# Designing a minibinder for a DUF982 domain-containing protein

The target was a DUF982 domain-containing protein from Phyllobacteriaceae.

Target sequence: MNDRMFDSPVFVKSGDSLIQEIACLEDALEFLYAWPKNRRGTIFETALRACQRAFDGGYPLTAARDAFSGFARSVKILEDVSMPLPWMTGKGGRGGGLTV

Starting minibinder: HKFEEVVEWVKEEFKKDGKERINKDELKDILGEVVKKLYGINGPPEGIDYLIDIIVEVIFDRVEEVDEEGEVEVDKAEEPLIEFFEEYLRQFQ

Modelled complex:
């Protein structure tokens, strides 16, 4: 399996109340292949080809992620949820890192 | 940048070239100049050349009248390029 993980996942809306995590090229391709054919514009096709080429090893992974994110933003499904910062996810001890 | 400005830039670049037919390399040059204007002094993001290559391929696939020499009529390439920028600019709105 030659799937490549993104440096950070892309989060997209998947229905009214669902958020889908796109963490790698395979996830991105599955999402793109499921996109309605009558809504496939030029930016969709660009993202699809970027992800296909990156999967085959002929295109930079970061450029493919950026193309996918640009598509998602252009169709208004991109969630601007960053990777959680350490203090946001390191709540095992309820530690907020902001009180130093 | 407003969409209307980008449309004017596209039309200007096609007019500067002055040709009635263009190939993929010529369209890449036009797209590159418009992208340069779009990003201004900040410059386009890293990897933009990879994206430009793919966009040109998509546009040529949408134009059914590519000749034996790999050229299309400028009038047939202009509209899909403008359509691309319309979609592209939505991400900044």
């Amino acid at each position: 399996m030659n799937d490549r993980m993104f440096d950070s996942p892309v989060f997209v809306k998947s229905g009214d109340s669902l958020i889908q995590e796109i963490a790698c090229l395979e996830d991105a391709l599955e999402f793109l292949y499921a996109w309605p054919k009558n809504r496939r514009g030029t930016i969709f096709e660009t993202a699809l080809r970027a992800c296909q080429r990156a999967f085959d090893g002929g295109y930079p992974l970061t450029a493919a992620r950026d193309a996918f994110s640009g598509f998602a933003r252009s169709v208004k499904i991109l969630e601007d949820v960053s990777m959680p910062l350490p203090w946001m996810t390191g709540k095992g001890g309820r530690g907020g890192g902001l009180t130093v | 940048h407003k969409f209307e400005e980008v449309v004017e830039w596209v039309k200007e670049e096609f007019k500067k070239d002055g040709k009635e037919r263009i190939n993929k390399d010529e369209l890449k040059d036009i797209l590159g100049e418009v992208v340069k204007k779009l990003y201004g002094i900040n410059g386009p993001p890293e990897g933009i050349d990879y994206l430009i290559d793919i966009i040109v391929e998509v546009i040529f696939d949408r134009v059914e009248e590519v000749d034996e020499e790999g050229e299309v009529e400028v009038d047939k390439a202009e509209e899909p390029l403008i359509e691309f920028f319309e979609e592209y600019l939505r991400q900044f709105q």

All structures and binding effects here were predicted rather than measured, and experiments might disagree with them.

## p.Val58Asn and p.Arg62His

The first mutant changed two residues in helix 3 of the starting binder, the initial reference. Val58 lay against the target's Thr42, Glu45 and Arg49, while Arg62 grazed target residues Arg40, Gly41 and Thr42.

Predicted affinity decreased sharply, and the mutant was discarded. The complex could not be modelled reliably. Polar asparagine may have suited valine's packing site poorly, but either mutation could have been responsible.

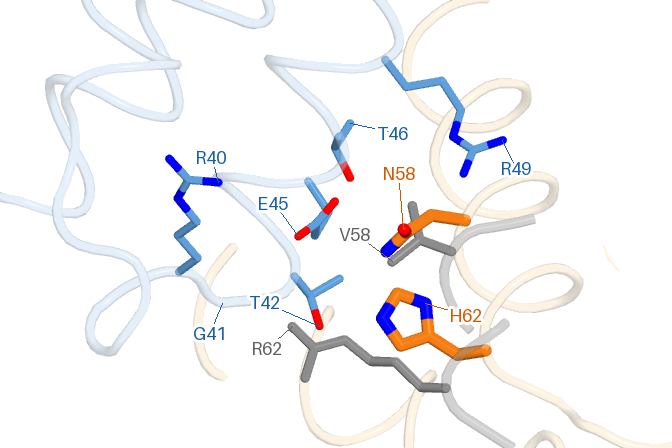
Mutations p.Val58Asn and p.Arg62His, with old side chains gray, new ones orange and target residues, including Thr42, Glu45 and Arg49, blue. Dashes in these pictures mark polar contacts in a single prediction; some don't hold up in repeat predictions, and the text doesn't count them.

## p.Ile54Glu and p.Arg62Glu

Both binder positions became acidic. Ile54, in helix 3, nestled among the target's Thr46, Arg49, Ala50, Arg53 and Tyr59, whereas Arg62 made only glancing contact.

A large decrease in predicted affinity ruled this mutant out. No dependable binding arrangement emerged. Burying a carboxylate is costly, even near arginines, which may explain the result, although the two mutations were not separated.

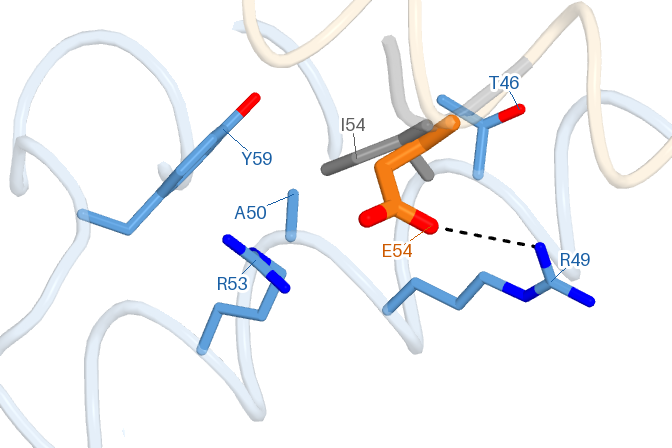
Mutation p.Ile54Glu beside target Thr46, Arg49, Ala50, Arg53 and Tyr59.

## p.Ile54Phe and p.Tyr88Asp

An aromatic ring replaced the binder's Ile54, and aspartate replaced its Tyr88, a helix 4 residue that skimmed the target's Ile43.

Predicted affinity again decreased greatly, so the reference stood. The binder's placement was uncertain. Phenylalanine may have been too bulky for the site, or the aspartate may have unsettled helix 4.

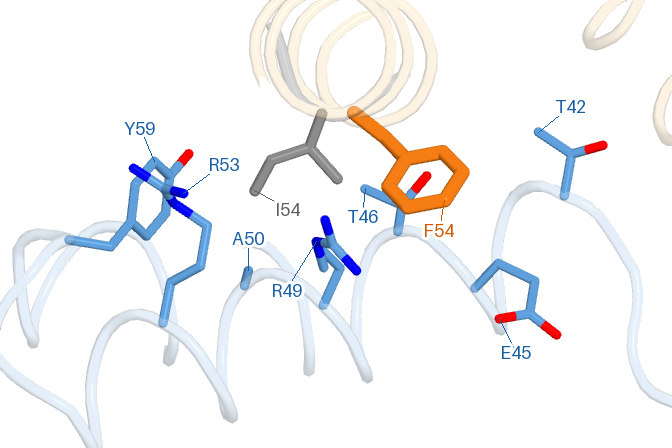
Mutation p.Ile54Phe with target residues including Thr46, Arg49 and Tyr59.

## p.Arg90Ala

Binder Arg90, in helix 4, rested on the target's Ser74 and made a backbone hydrogen bond with its Lys76.

Shortening it to alanine decreased predicted affinity, and arginine was retained. Ala90 had no lasting target contact, and binder Glu87 lost its hydrogen bond to the backbone of target Ile43. The long side chain probably helped seat this end of the helix.

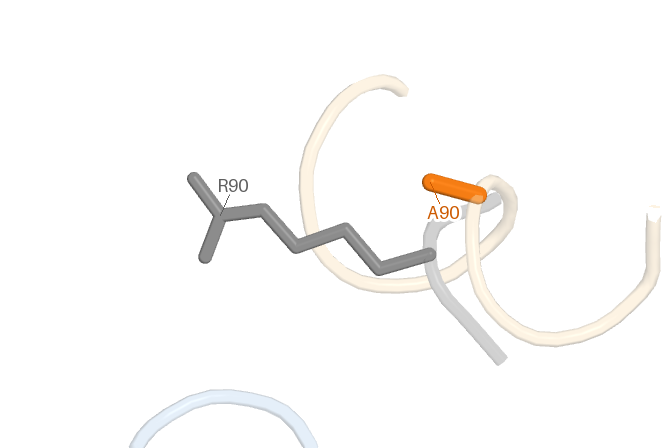
Mutation p.Arg90Ala, with the old binder overlaid on the new pose and no target residue near enough to draw.

## p.Tyr50Leu and p.Leu51Ile

These binder residues were neighbors in helix 3. Tyr50 leaned on the target's Tyr59 and Pro60, while Leu51 touched target Thr46 and made a backbone hydrogen bond with Tyr59.

Predicted affinity increased, and this mutant became the reference. Leu50 kept tyrosine's contacts, reached target Ala63 and took over the bond to Tyr59. Ile51 met the target's Asp66 and Ala67, and binder Ile55 settled against Thr46. Together, the aliphatic pair seemed to fit this surface better.

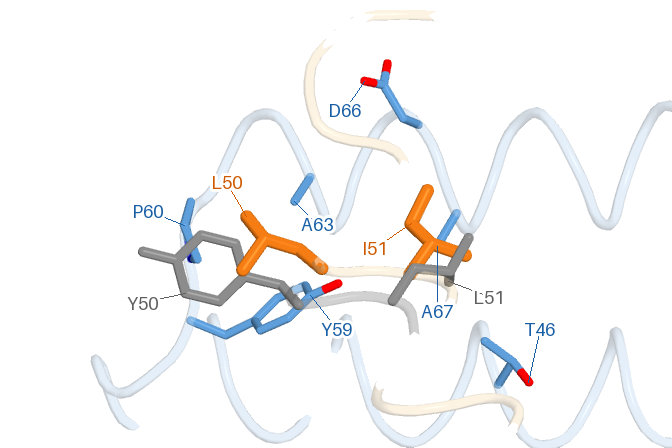
Mutations p.Tyr50Leu and p.Leu51Ile near target Tyr59, Pro60, Ala63, Asp66 and Ala67.

## p.Leu81Val

Valine replaced the binder's Leu81, a helix 4 residue with no persistent target contact.

The mutation increased predicted affinity and was carried forward. Val81 also stayed clear of the target, and binder Tyr88 lost its light contact with target Ile43. The contacts did not explain the gain, which may have come from packing within the binder.

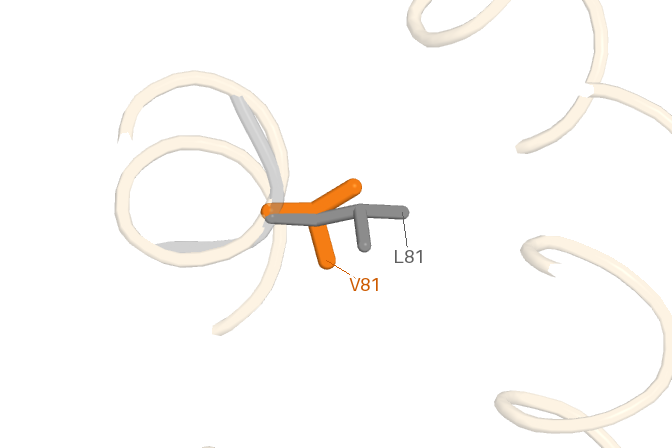
Mutation p.Leu81Val, with the old binder overlaid on the new pose and no target residue within drawing range.

## p.Gly47Val and p.Gln91Met

Binder Gly47, in helix 3, made no regular contact with the target. Gln91, in helix 4, lay against target Arg73.

With both mutations, predicted affinity increased, giving a new reference. Val47 reached the target's Asp66, and Met91 spread across its Ile43, Gly70, Arg73 and Ser74. The binder shifted, drawing its Leu50 away from packing with target Tyr59 and Pro60. Added nonpolar contact plausibly helped, though neither mutation was tested alone.

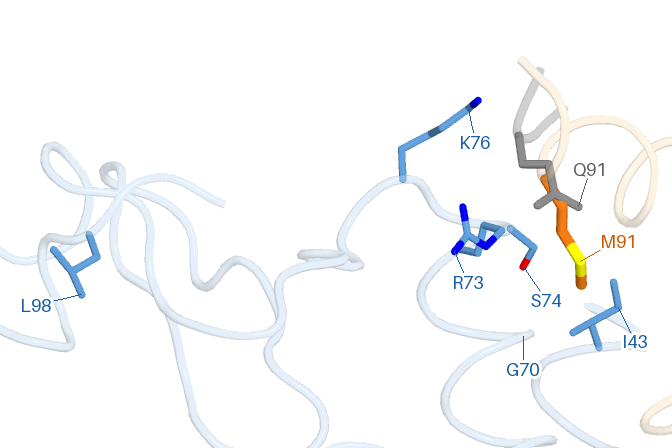
Mutation p.Gln91Met among target residues including Ile43, Gly70, Arg73 and Ser74.

## p.Glu4Ser and p.Ile54Val

Binder Glu4 sat in helix 1, off the interface. Ile54 still occupied the site bounded by the target's Thr46, Arg49, Ala50, Arg53 and Tyr59.

This pair decreased predicted affinity and was dropped. Ser4 made no stable contact, and Val54 no longer reached target Ala50 or Arg53. Valine, one carbon shorter, probably underfilled the site.

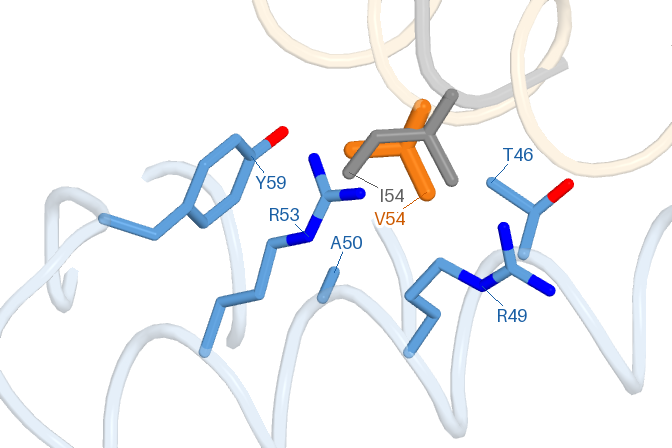
Mutation p.Ile54Val beside target Thr46, Arg49, Ala50, Arg53 and Tyr59.

## p.Ile54Val

Here the same substitution at the binder's closely packed Ile54 was made alone.

The decrease in predicted affinity was large, and isoleucine stayed. Val54 again missed target Ala50 and Arg53, and the binder moved, separating its Arg62 from target Gly41 and its Arg90 from target Ser74. One carbon apparently mattered to the seating of both helices.

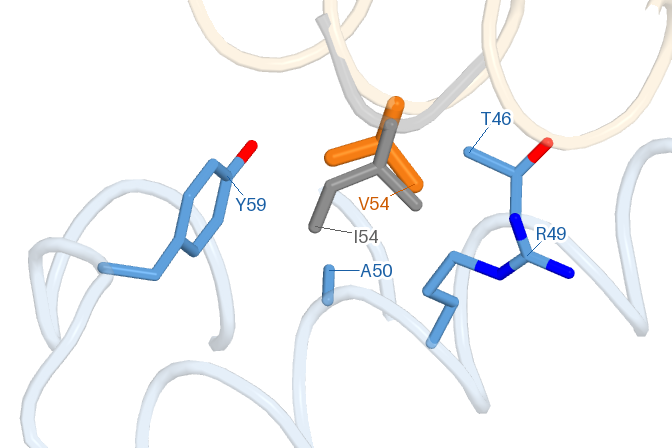
Mutation p.Ile54Val near target Thr46, Arg49, Ala50 and Tyr59, with the old binder overlaid on the new pose.

## p.Ile54Val and p.Ile55Ala

This mutant shortened two adjacent binder isoleucines, both of which touched the target's Thr46.

Predicted affinity decreased, leaving the reference in place. The binder repositioned, with Val54 reaching target Ala50 but not Arg53, and Ala55 scarcely meeting Thr46. Reduced packing was the likely cost, but the contacts did not explain why it was milder than with valine alone.

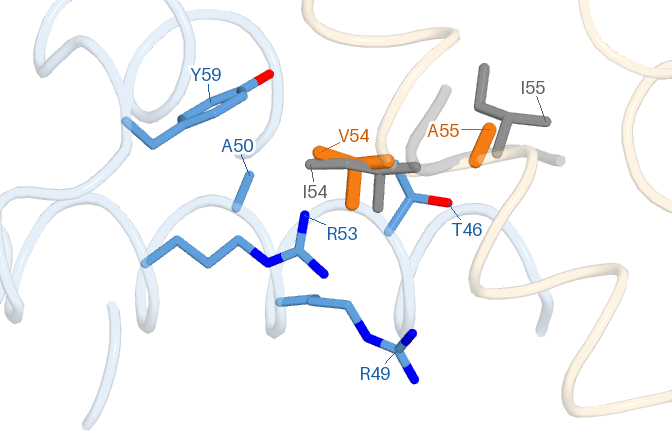
Mutations p.Ile54Val and p.Ile55Ala with target Thr46, Arg49, Ala50, Arg53 and Tyr59.

## p.Tyr39Leu and p.Ile54Val

Valine at the binder's interface position 54 was now paired with leucine in place of Tyr39, a helix 2 residue lacking sustained target contact.

The mutant was rejected after a steep decrease in predicted affinity. Leu39 stayed off the interface, and Val54 fell short of target Arg53. As the binder shifted, its Arg62 lost hydrogen bonds to the backbone of target Arg40 and Gly41. Since valine alone was similarly costly, it could account for the result.

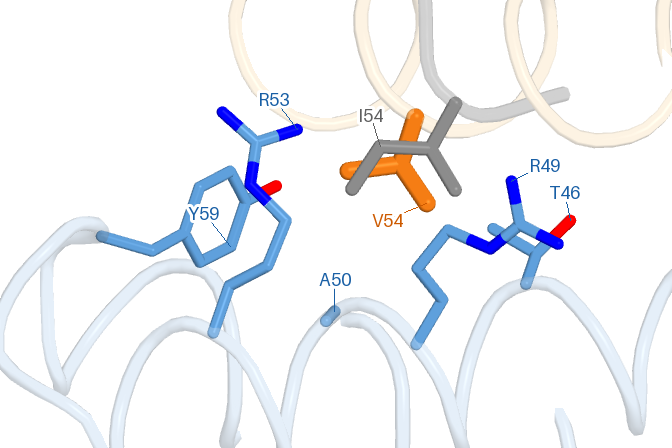
Mutation p.Ile54Val amid target Thr46, Arg49, Ala50, Arg53 and Tyr59.

## p.Asn23Ser and p.Pro80Glu

Neither the binder's Asn23, in a loop, nor its Pro80, in helix 4, consistently touched the target.

Changing both decreased predicted affinity, and neither mutation was kept. Ser23 remained off the interface and Glu80 brushed target Thr42, while binder Glu87 and Arg90 lost their packing against target Thr42 and Ser74, respectively. Helix 4 may have been disturbed, but the cause was unclear.

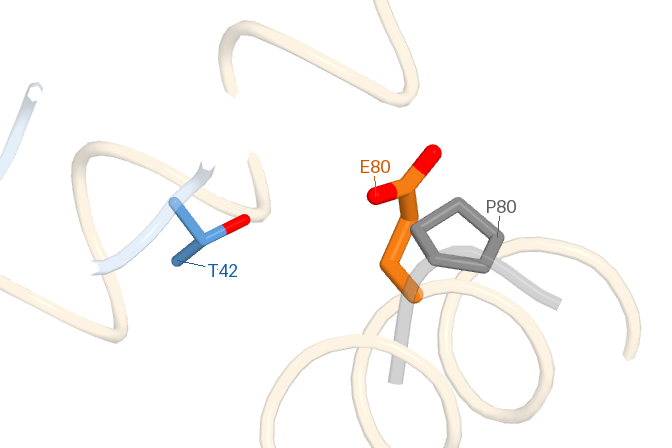
Mutation p.Pro80Glu near target Thr42.

## p.Glu57Arg and p.Tyr88Val

Binder Glu57, in helix 3, formed salt bridges with the target's Arg49 and Arg53. Binder Tyr88 was only marginally in contact with target Ile43.

Predicted affinity decreased strongly, so the reference was unchanged. Arg57 brought a positive charge close to target Arg53, while Val88 made much the same faint contact as tyrosine. Exchanging attraction for repulsion was the likeliest cause, though valine could have contributed.

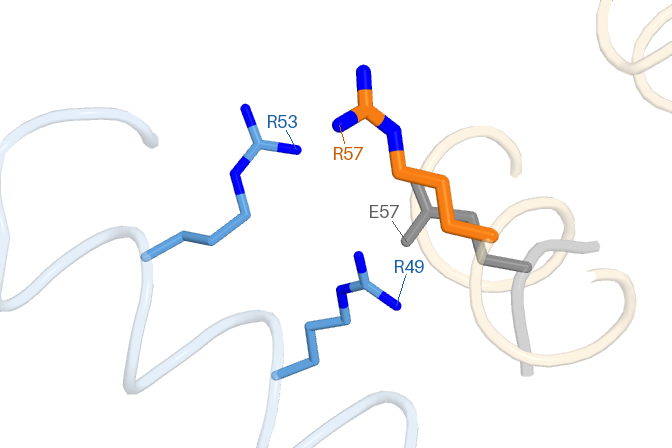
Mutation p.Glu57Arg beside target Arg49 and Arg53.

## p.Ile55Ala

The binder's Ile55, which rested on target Thr46, was trimmed to alanine on its own.

A decrease in predicted affinity followed, and Ile55 was retained. Alanine hardly reached Thr46, and binder Arg62 lost its hold on target Gly41. The larger side chain probably helped brace helix 3 against the target.

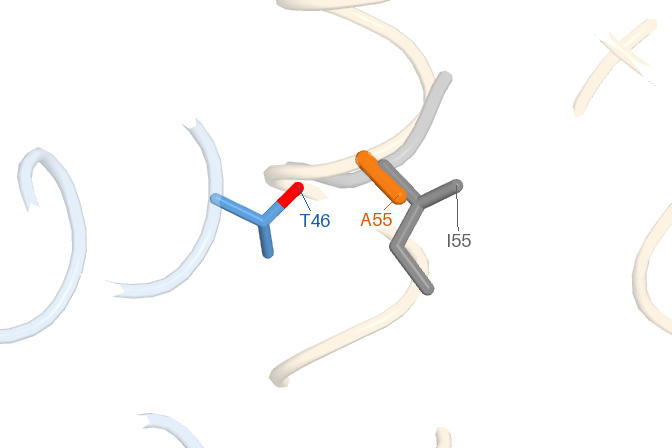
Mutation p.Ile55Ala next to target Thr46.

## p.Ile54Asn and p.Glu87Ile

This mutant made the binder's hydrophobic position 54 polar and did the reverse at position 87. Glu87, in helix 4, touched the target's Gly41, Thr42 and Ile43, accepting backbone hydrogen bonds from the latter two.

Predicted affinity decreased, and the mutant was set aside. In a shifted arrangement, Asn54 hydrogen-bonded to target Arg49 and the Thr46 backbone but lost Ala50 and Arg53. Ile87 touched the target's Ile43, Gly70 and Ser74, but its side chain could not accept hydrogen bonds. The new interactions apparently failed to compensate for those lost.

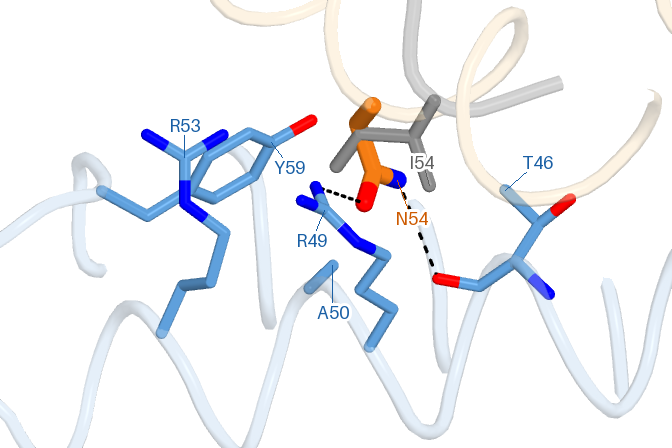
Mutation p.Ile54Asn with target Thr46, Arg49, Ala50, Arg53 and Tyr59.

## p.Gly32Val

Valine was introduced at the binder's Gly32, a helix 2 position outside the interface.

Predicted affinity was essentially unchanged, and the reference was kept. Val32 did not engage the target either. Binder Arg62 lost its hydrogen bond to target Thr42, suggesting that this one bond was dispensable.

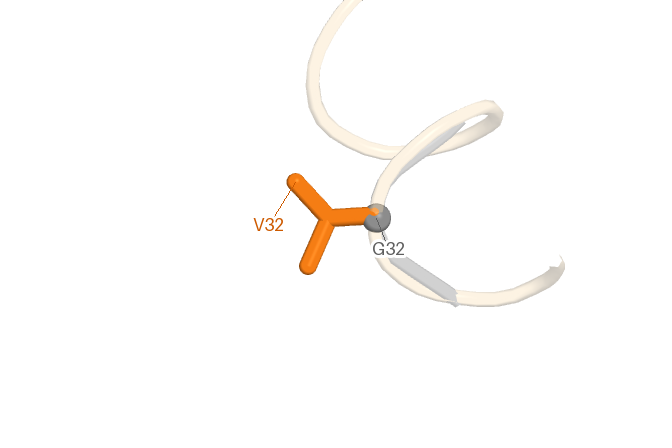
Mutation p.Gly32Val, with the old binder overlaid on the new pose and no target residue close enough to show.

## p.Asp61Lys and p.Arg62Met

Binder Asp61, in helix 3, formed a salt bridge with target Arg49. Its neighbor Arg62 hydrogen-bonded to the target's Thr42 and to the backbone of Arg40 and Gly41.

The pair brought a major decrease in predicted affinity and was not adopted. Lys61 placed a like charge near target Arg49, and Met62 merely grazed Thr42. Repulsion and lost hydrogen bonds probably both contributed.

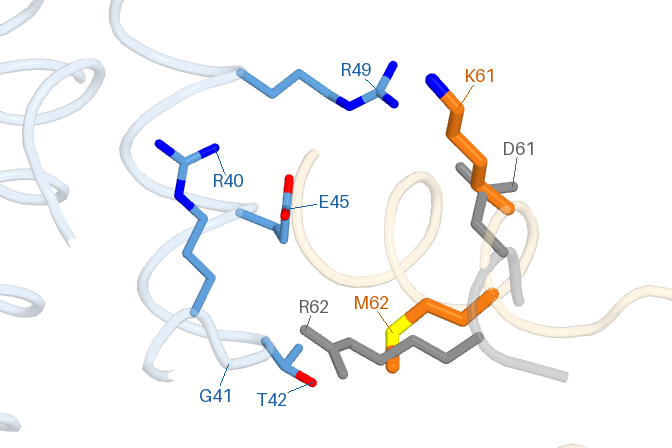
Mutations p.Asp61Lys and p.Arg62Met near target Arg40, Gly41, Thr42 and Arg49.

## p.Ile22Val and p.Tyr88Phe

Binder Ile22 lay in a loop with no steady hold on the target, and Tyr88 just skimmed target Ile43.

Predicted affinity held about level, so the reference remained. Val22 and Phe88 behaved much like their predecessors, suggesting that the tyrosine hydroxyl added little.

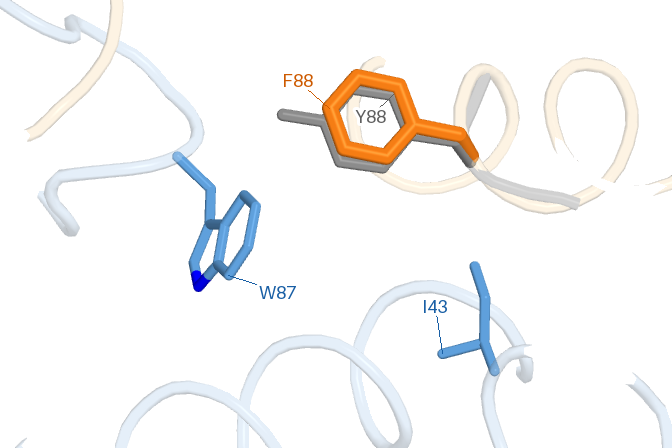
Mutation p.Tyr88Phe beside target Ile43 and Trp87, with the old binder overlaid on the new pose.

## p.Leu50Tyr and p.Phe84Tyr

Binder Leu50 touched target Ala63 and made a backbone hydrogen bond with Tyr59. Phe84, in the binder's helix 4, lay on the target's Thr42 and Ile43.

Predicted affinity decreased substantially, and both tyrosines were rejected. Tyr50 kept the bond but exchanged Ala63 for packing on target Tyr59 and Pro60, while Tyr84 kept phenylalanine's partners. The binder shifted, and its Glu87 lost the bond to the target's Thr42 backbone. Either bulk at position 50 or the hydroxyl at 84 might have caused this.

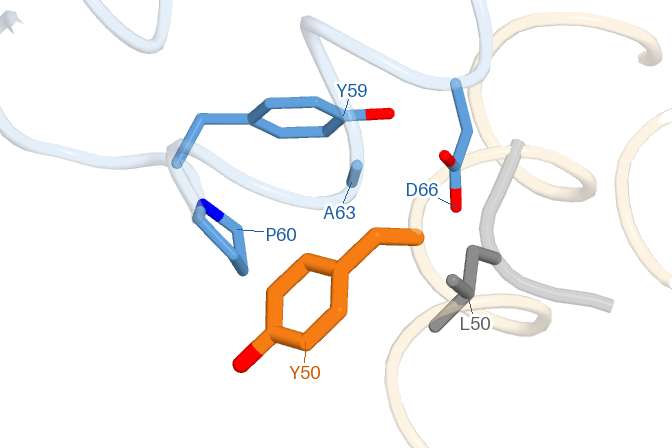
Mutation p.Leu50Tyr near target Tyr59, Pro60, Ala63 and Asp66.

## The final design

The best design carried p.Gly47Val, p.Tyr50Leu, p.Leu51Ile, p.Leu81Val and p.Gln91Met. Its predicted affinity was far higher than that of the starting binder, and its interface was modelled with confidence.

Final sequence: HKFEEVVEWVKEEFKKDGKERINKDELKDILGEVVKKLYGINGPPEVIDLIIDIIVEVIFDRVEEVDEEGEVEVDKAEEPVIEFFEEYLRMFQ

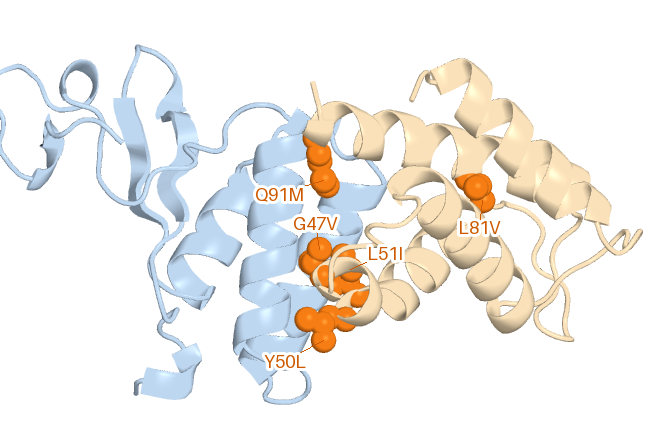
The whole final complex, with the target pale blue, the binder pale orange and side chains that differ from the start as orange spheres.

## What this target wants from a binder

The predictions favored an interface carried by binder helices 3 and 4. Helix 3 needed well-sized aliphatic side chains, above all Ile54 among the target's Thr46, Arg49, Ala50, Arg53 and Tyr59. Binder Ile55 supported it, and Val47, Leu50 and Val58 extended the packing. Acidic residues at binder positions 57 and 61 complemented the target's arginines, while binder Arg62 donated hydrogen bonds to the target's Arg40–Gly41 loop.

On helix 4, the favored design placed nonpolar Phe84 and Met91 against target Ile43, Glu87 against the target backbone at Thr42 and Ile43, and the long Arg90 beside target Ser74 and Lys76. Valine was preferred to leucine at binder position 81, despite making no lasting target contact.

The predictions argued against shortening binder Ile54, Ile55 or Arg90. They also disfavored bulky or polar residues at binder position 54 and positive charges facing target Arg49 and Arg53, although that evidence came from paired mutations.